Biochemist: How does a small helical binder grip a surface that mixes greasy side chains with polar loops and charges?

Structural biologist: It has to cover the grease without stranding polar groups away from water. Our target is a ParB/RepB/Spo0J family partition protein from Myxococcota. All structures and outcomes here are computed, so they are plausible but untested.

Biochemist: The target sequence is MKLELHQLDEKYADLRVHDATREQRLAASIAEHGQQTPVVVTAGAGERFILLDGHVRVRVLRALGRDDVDAVLLELPEAEALVVSHRLDNTRTRSALEEGWMLRVLVDEHGLRQSDLAAKLDRSESWVSRRLGLVRMLPASVQEAVQKGRVAAQAAQKWLLPLSRDNREQCVRLVENLGRRGASVRELGRLYRGWR

The starting binder, our first parent, is MSEEQRRRLRYQAFIILIKILAALYPGEGRRLFERELRRVERELREARERGDYAEFDRRMEEKNEEYERLLRRLARRRR

Computed backbone of the complex, before any changes:
């Protein structure tokens, strides 16, 4: 089906880490060949549709001056549609933190139980619990830096999670001092060891 | 929009729909939808060899509508 871009609710845009290199490649492809894969939506309020998959494609289409997008409508409840869309996205491995962002939304905003999520995702309850623990432990500013692509998710889990347990304020200040520039995994390892 | 781009969008819509149905119904549903995937890929090859996509394009549109309706019916039953 064809939808107008203004009809899209992008409430789940931040559940994946921003990847500028992937976005640039997709922009070149869409500029040359047009949209090649439909985005995935479910019904929202009124005449709006909740975007479940294709946030980068929508951003690219908007930047190219397009007003519409080709979509597949999933006629499922919003929470189930989000889970199913997550299971289908095999193009890139998700970090534990990205999985935690989706799980937090499903638990806190949609009221799903951790045991039900474990069953729906074909994972253990401990797998779910550990990912939720990551999201609840890491400071919000650290998670924002990861989501923006300024800090790698693996480096945040390896270096910034232990630091936040020892000294939350120091962890937050470290990430603030990196700014938009960010830091590599190796660079964060050096900074973490220096703070200790 | 070119006919090739429109055909690719229909094919990818089909792939999305059958993968969702297979994910929701992992036993018999997955095996059936894997069979449908192989059939559609065979039909696409045959249309390319003939240089005529008219029947393939019509059938893909029909199949996508059928699978959308099936998903809707099955979603109602799961509630």
């Amino acid at each position: 089906m064809k939808l107008e871009l203004h009809q899209l609710d992008e409430k789940y845009a931040d559940l994946r880490v921003h990847d500028a290199t992937r976005e640039q490649r997709l922009a070149a492809s869409i500029a040359e060949h047009g949209q090649q894969t439909p985005v995935v939506v479910t019904a929202g309020a009124g005449e709006r549709f909740i975007l479940l998959d294709g946030h980068v494609r929508v951003r690219v289409l908007r930047a190219l001056g397009r007003d519409d997008v080709d979509a597949v409508l999933l006629e499922l409840p919003e929470a189930e549609a989000l889970v199913v869309s997550h299971r289908l996205d095999n193009t890139r491995t998700r970090s534990a933190l990205e999985e935690g962002w989706m799980l937090r939304v499903l638990v806190d905003e949609h009221g799903l139980r951790q045991s039900d999520l474990a069953a729906k995702l074909d994972r253990s309850e401990s797998w779910v619990s550990r990912r939720l623990g990551l999201v609840r432990m890491l400071p919000a500013s650290v998670q924002e830096a990861v989501q923006k692509g300024r800090v790698a998710a693996q480096a945040a889990q390896k270096w910034l999670l232990p630091l936040s347990r020892d000294n939350r304020e120091q962890c937050v200040r470290l990430v603030e001092n990196l700014g938009r520039r960010g830091a590599s995994v190796r660079e964060l390892g050096r900074l973490y060891r220096g703070w200790r | 929009m070119s006919e090739e781009q429109r055909r690719r969008l229909r094919y990818q819509a089909f792939i999305i729909l059958i993968k969702i149905l297979a994910a929701l119904y992992p036993g018999e549903g997955r095996r059936l939808f894997e069979r449908e995937l192989r059939r559609v890929e065979r039909e696409l090859r045959e249309a390319r060899e003939r240089g005529d996509y008219a029947e393939f394009d019509r059938r893909m549109e029909e199949k996508n509508e059928e699978y959308e309706r099936l998903l809707r019916r099955l979603a109602r039953r799961r509630r």

What about the binder substitutions L9Y, L24Y and R78K?

Structural biologist: L9 lies against target Q35 through P38 and D70, L24 meets target L76 and V84, and R78 pairs with target E80. The predicted loss is large, with no reliable placement. The tyrosines may be too bulky.

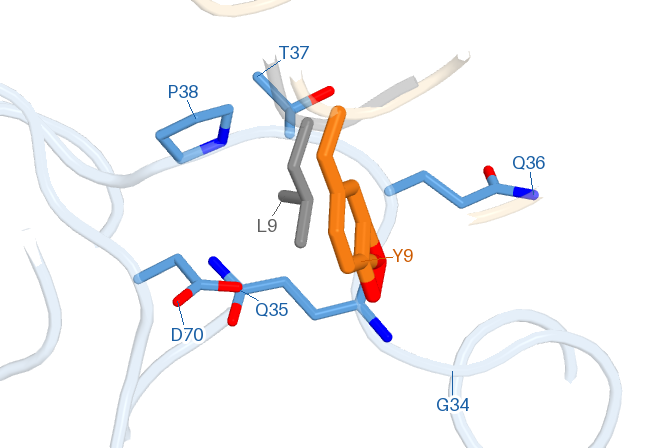
L9Y beside target Q35 through P38 and D70, with the old side chain gray, the new orange and the target blue. These views use one predicted model apiece and draw its polar contacts as dashes; some don't hold up in repeat predictions, and the text doesn't count them.

Biochemist: Q12A, K19L and L71M?

Structural biologist: Q12 rests on target T37 and P38, K19 grazes target L88, and L71 covers target L74. This candidate ranks far lower. Its docking is too uncertain to show why.

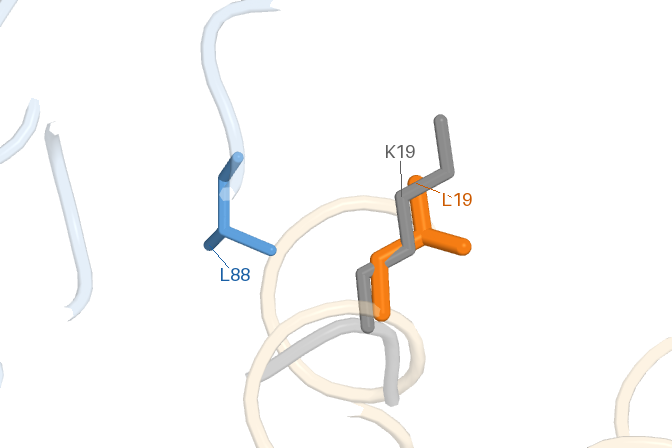
K19L near target L88, overlaid on the parent's pose.

Biochemist: M1R, Q5L, I20R and L24F?

Structural biologist: M1 barely reaches the target, Q5 hydrogen-bonds to target Q35's backbone, and I20 and L24 cover target L74, L76, V84 and L88. Predicted affinity is much lower. The binder shifts, pairing R20 with target D53 and D89, perhaps because charge suits the greasy patch poorly.

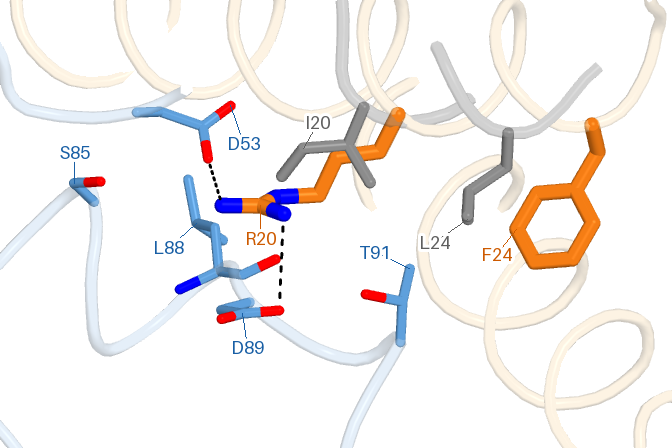
I20R and L24F near target D53, D89 and T91, with the parent overlaid on the new pose.

Biochemist: L9I, Q12I, A13V and R78E?

Structural biologist: The first three positions face target P38, A13 only lightly, while R78 pairs with target E80. It is predicted to bind far worse, without a dependable pose. Glutamate might repel that acid.

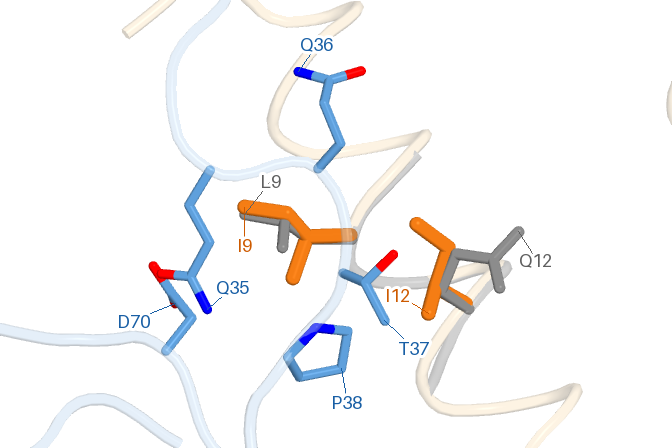
L9I and Q12I near target Q35 through P38, overlaid on the parent's pose.

Biochemist: L9Q, L17Y, I20T and L24N?

Structural biologist: The old residues form a hydrophobic stripe on helix 1, with L17 on target V72. A large predicted loss follows. The binder moves and Q9 hydrogen-bonds to target S29 and T37, but such bonds probably cannot replace buried grease.

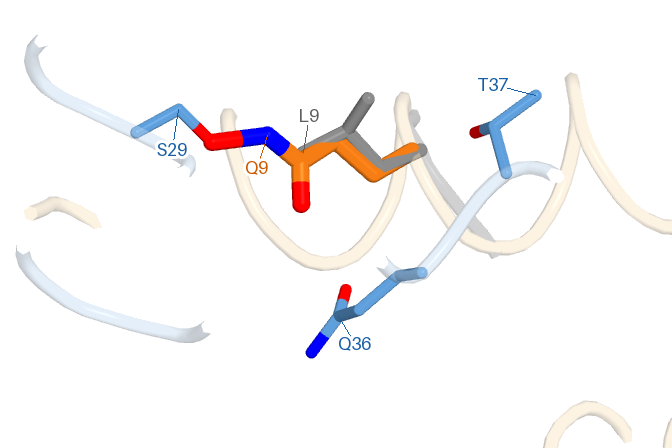
L9Q near target S29 and T37, with the parent overlaid on the new pose.

Biochemist: M1V, Q5Y, I20V and L71K?

Structural biologist: M1 is peripheral, Q5 meets target G34 and Q35, and I20 and L71 share target L74. The candidate ranks much lower. Y5 and V20 keep their partners, but K71 lets go and binder L9 leaves target P38, suggesting looser packing.

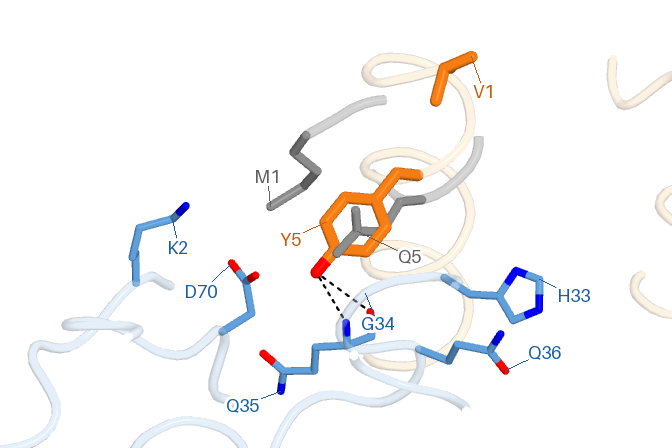
Q5Y and M1V near target K2, G34, Q35 and D70.

Biochemist: R8T, Q12T and L17M?

Structural biologist: R8 hydrogen-bonds to target Q36, Q12 rests on target T37 and P38, and L17 on target V72. Predicted affinity is lower. T12 gains a bond to target Q36's backbone, but T8 makes none, and contacts with target V40, V72 and V84 fade, which may outweigh it.

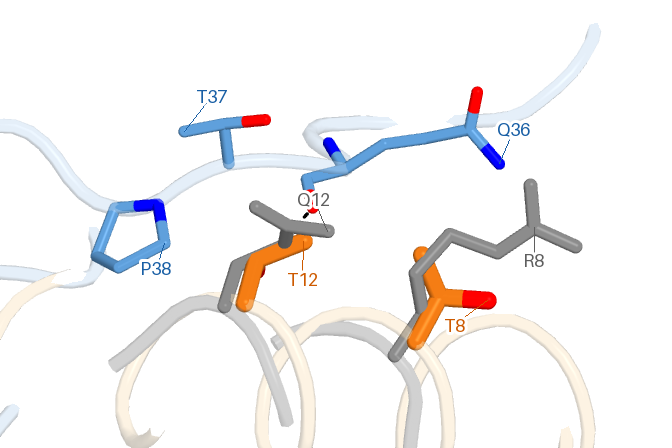
Q12T and R8T beside target Q36, T37 and P38.

Biochemist: L9Y, A13V, I20N and R72F?

Structural biologist: L9 and A13 border target P38, I20 sits on the greasy patch, and R72 forms a salt bridge with target E75. It ranks far lower, with no trustworthy pose. Burying asparagine could be one cost.

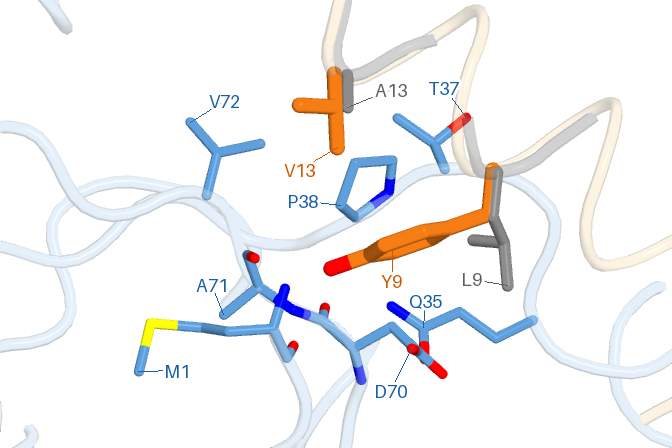
L9Y and A13V near target P38, D70 and V72, overlaid on the parent's pose.

Biochemist: L9F, L71N and A75G?

Structural biologist: L9 contacts the target's Q35 loop, L71 covers target L74, and A75 brushes target E75 and L76. The predicted loss is large. F9 keeps leucine's partners, yet binder Q5 disengages and N71 hardly touches. The ring may push helix 1 outward.

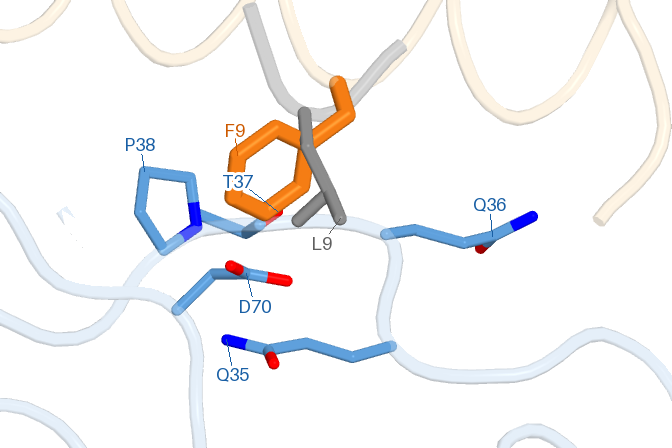
L9F against target Q35 through P38 and D70.

Biochemist: L9A, Q12H, A13E and R79F?

Structural biologist: The first three face the target's loop around P38, and R79 skims target L76 and P77. It is predicted to bind much worse. H12 hydrogen-bonds to that loop and F79 gains packing, but A9 gives up nearly all of leucine's contacts, plausibly leaving a hollow.

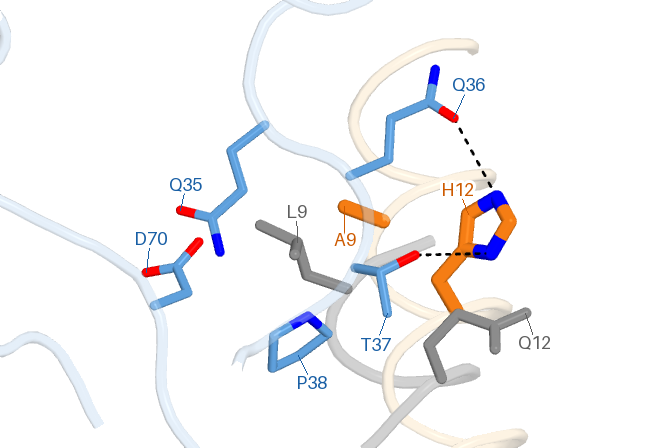
L9A and Q12H beside target Q36, T37 and P38.

Biochemist: L9I, A23Y, L71F and R72A?

Structural biologist: L9 spans that loop, A23 grazes target R87, L71 meets target L74, and R72 pairs with target E75. This ranks lower. Both rings add contacts, but I9 misses target T37 and P38 and the salt bridge goes, so the losses apparently dominate.

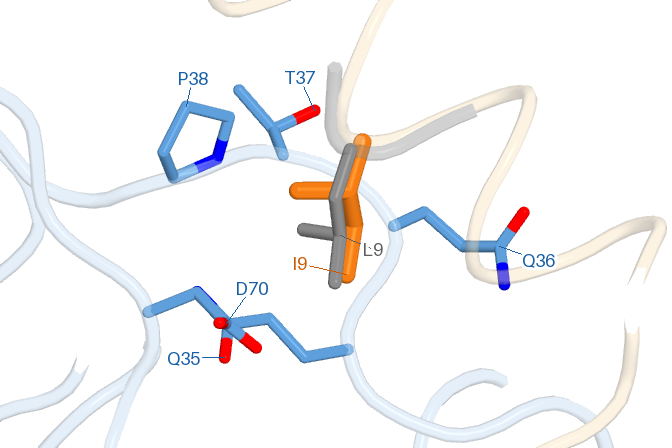
L9I beside target Q35 through P38 and D70.

Biochemist: Q12N, P26A and R78Y?

Structural biologist: Q12 rests on target T37 and P38, P26 has no steady partner, and R78 pairs with target E80 near target K120. This is a predicted gain, and becomes the parent. N12 hydrogen-bonds to target T37 and Q36's backbone, while Y78 lies on target L76, P77 and E80, removing a positive charge near that lysine. Either could help, although binder L17 and R72 lose their contacts.

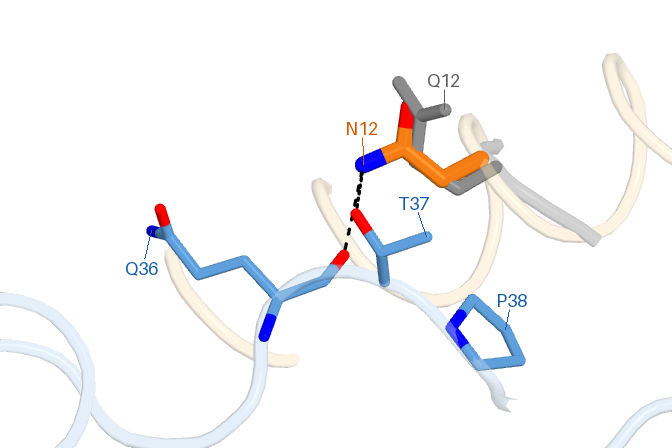
Q12N beside target Q36, T37 and P38.

Biochemist: R8Q, A26P, A75G and R77E?

Structural biologist: R8 touches target Q36, A75 brushes target E75 and L76, and the others have no steady partner. Predicted affinity is lower than the parent's. Contacts hardly change and offer no explanation.

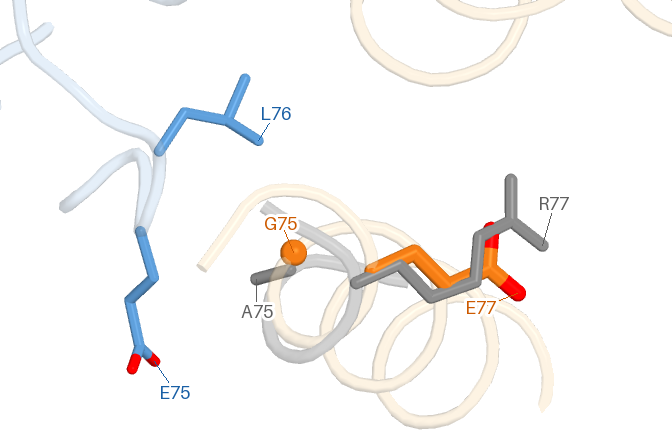
A75G and R77E near target E75 and L76.

Biochemist: Q5L, R8L, L9Q and I16R?

Structural biologist: The first three hold the target's loop from G34 onward, and I16 covers target P38, V40 and V72. It ranks far lower and finds no convincing placement. Arginine probably fits that nonpolar surface badly.

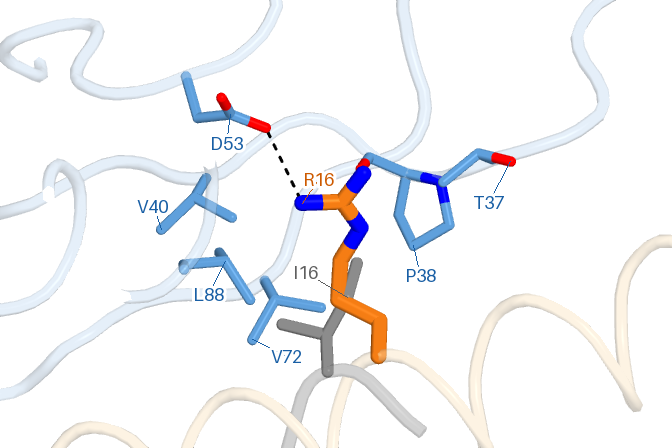
I16R near target P38, V40 and V72.

Biochemist: L17R, E43L and A75G?

Structural biologist: In this parent only A75 touches the target, and lightly. Predicted affinity is essentially unchanged, so the parent stays. R17 reaches target V72 and binder R72 regains its salt bridge, without evident net benefit.

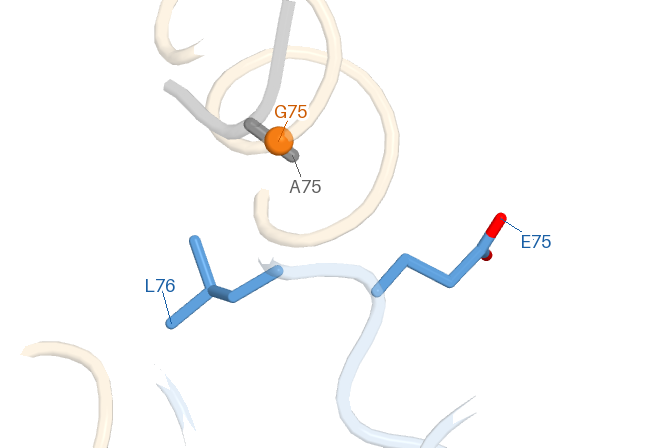
A75G near target E75 and L76.

Biochemist: L17R, A23I, R48D and R79Q?

Structural biologist: A23 touches target R87 and hydrogen-bonds to it through the backbone; the others lack steady contacts. The candidate is predicted to bind better and becomes the parent. I23 spreads over target V84, R87 and L88, R17 meets target V72, and binder K19 settles on target L88. Wider hydrophobic coverage is a likely reason, though A23I is never tried alone.

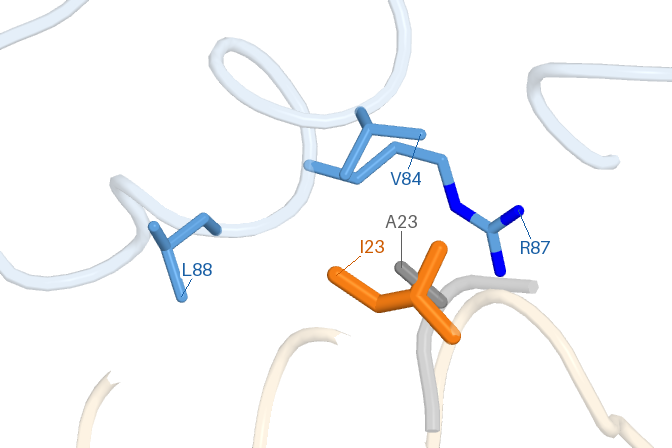
A23I against target V84, R87 and L88.

Biochemist: M1K, L9N, I16Y and I20L?

Structural biologist: M1 is marginal, while the others cover the target from P38 across V40 to L88. The predicted loss is large, and the pose uncertain. Altering three central packing residues together probably spoils the fit.

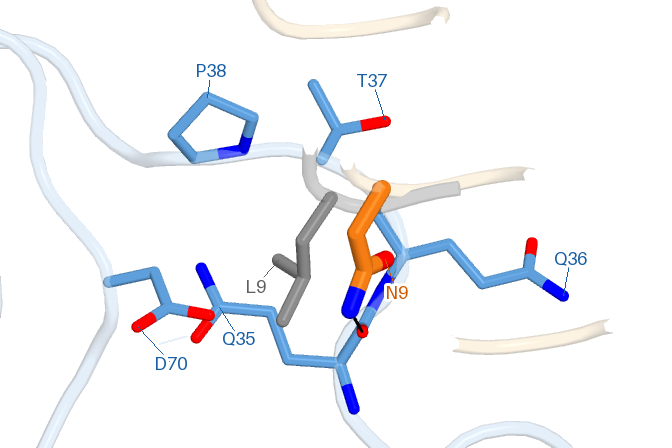
L9N beside target Q35 through P38 and D70.

Biochemist: Which design ranks highest overall?

Structural biologist: The one carrying Q12N, P26A and R78Y, then L17R, A23I, R48D and R79Q. It ranks above the start, with a confidently predicted interface: MSEEQRRRLRYNAFIIRIKILAILYAGEGRRLFERELRRVERELREADERGDYAEFDRRMEEKNEEYERLLRRLARRYQ

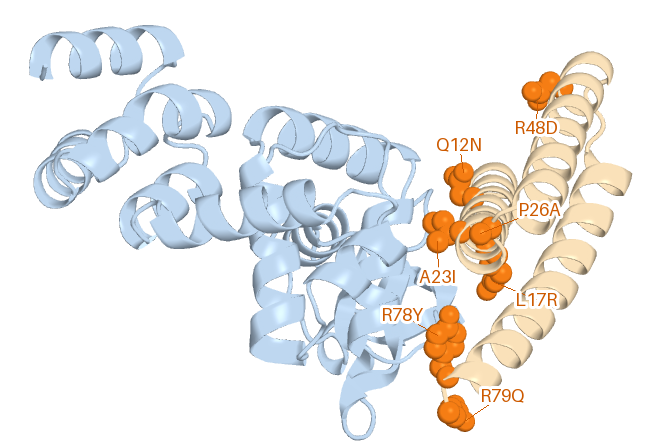
The final complex, target pale blue and binder pale orange, with side chains that differ from the start as orange spheres.

Biochemist: So what does this target want?

Structural biologist: The predictions favor an aliphatic stripe on binder helix 1: L9 against the target's Q35 through P38 loop, I16 on target P38, V40 and V72, I20 on target L74, V84 and L88, and I23 extending toward target R87. Beside it, they favor binder Q5 and N12 hydrogen-bonding to that loop, and aromatic Y78 over target L76 and P77.

They disfavor polar or charged replacements at binder positions 9, 16 and 20, and even other hydrophobic shapes there appear only in lower-ranking candidates, as do replacements of binder L24 and L71. Since substitutions always come in groups, each preference remains an inference.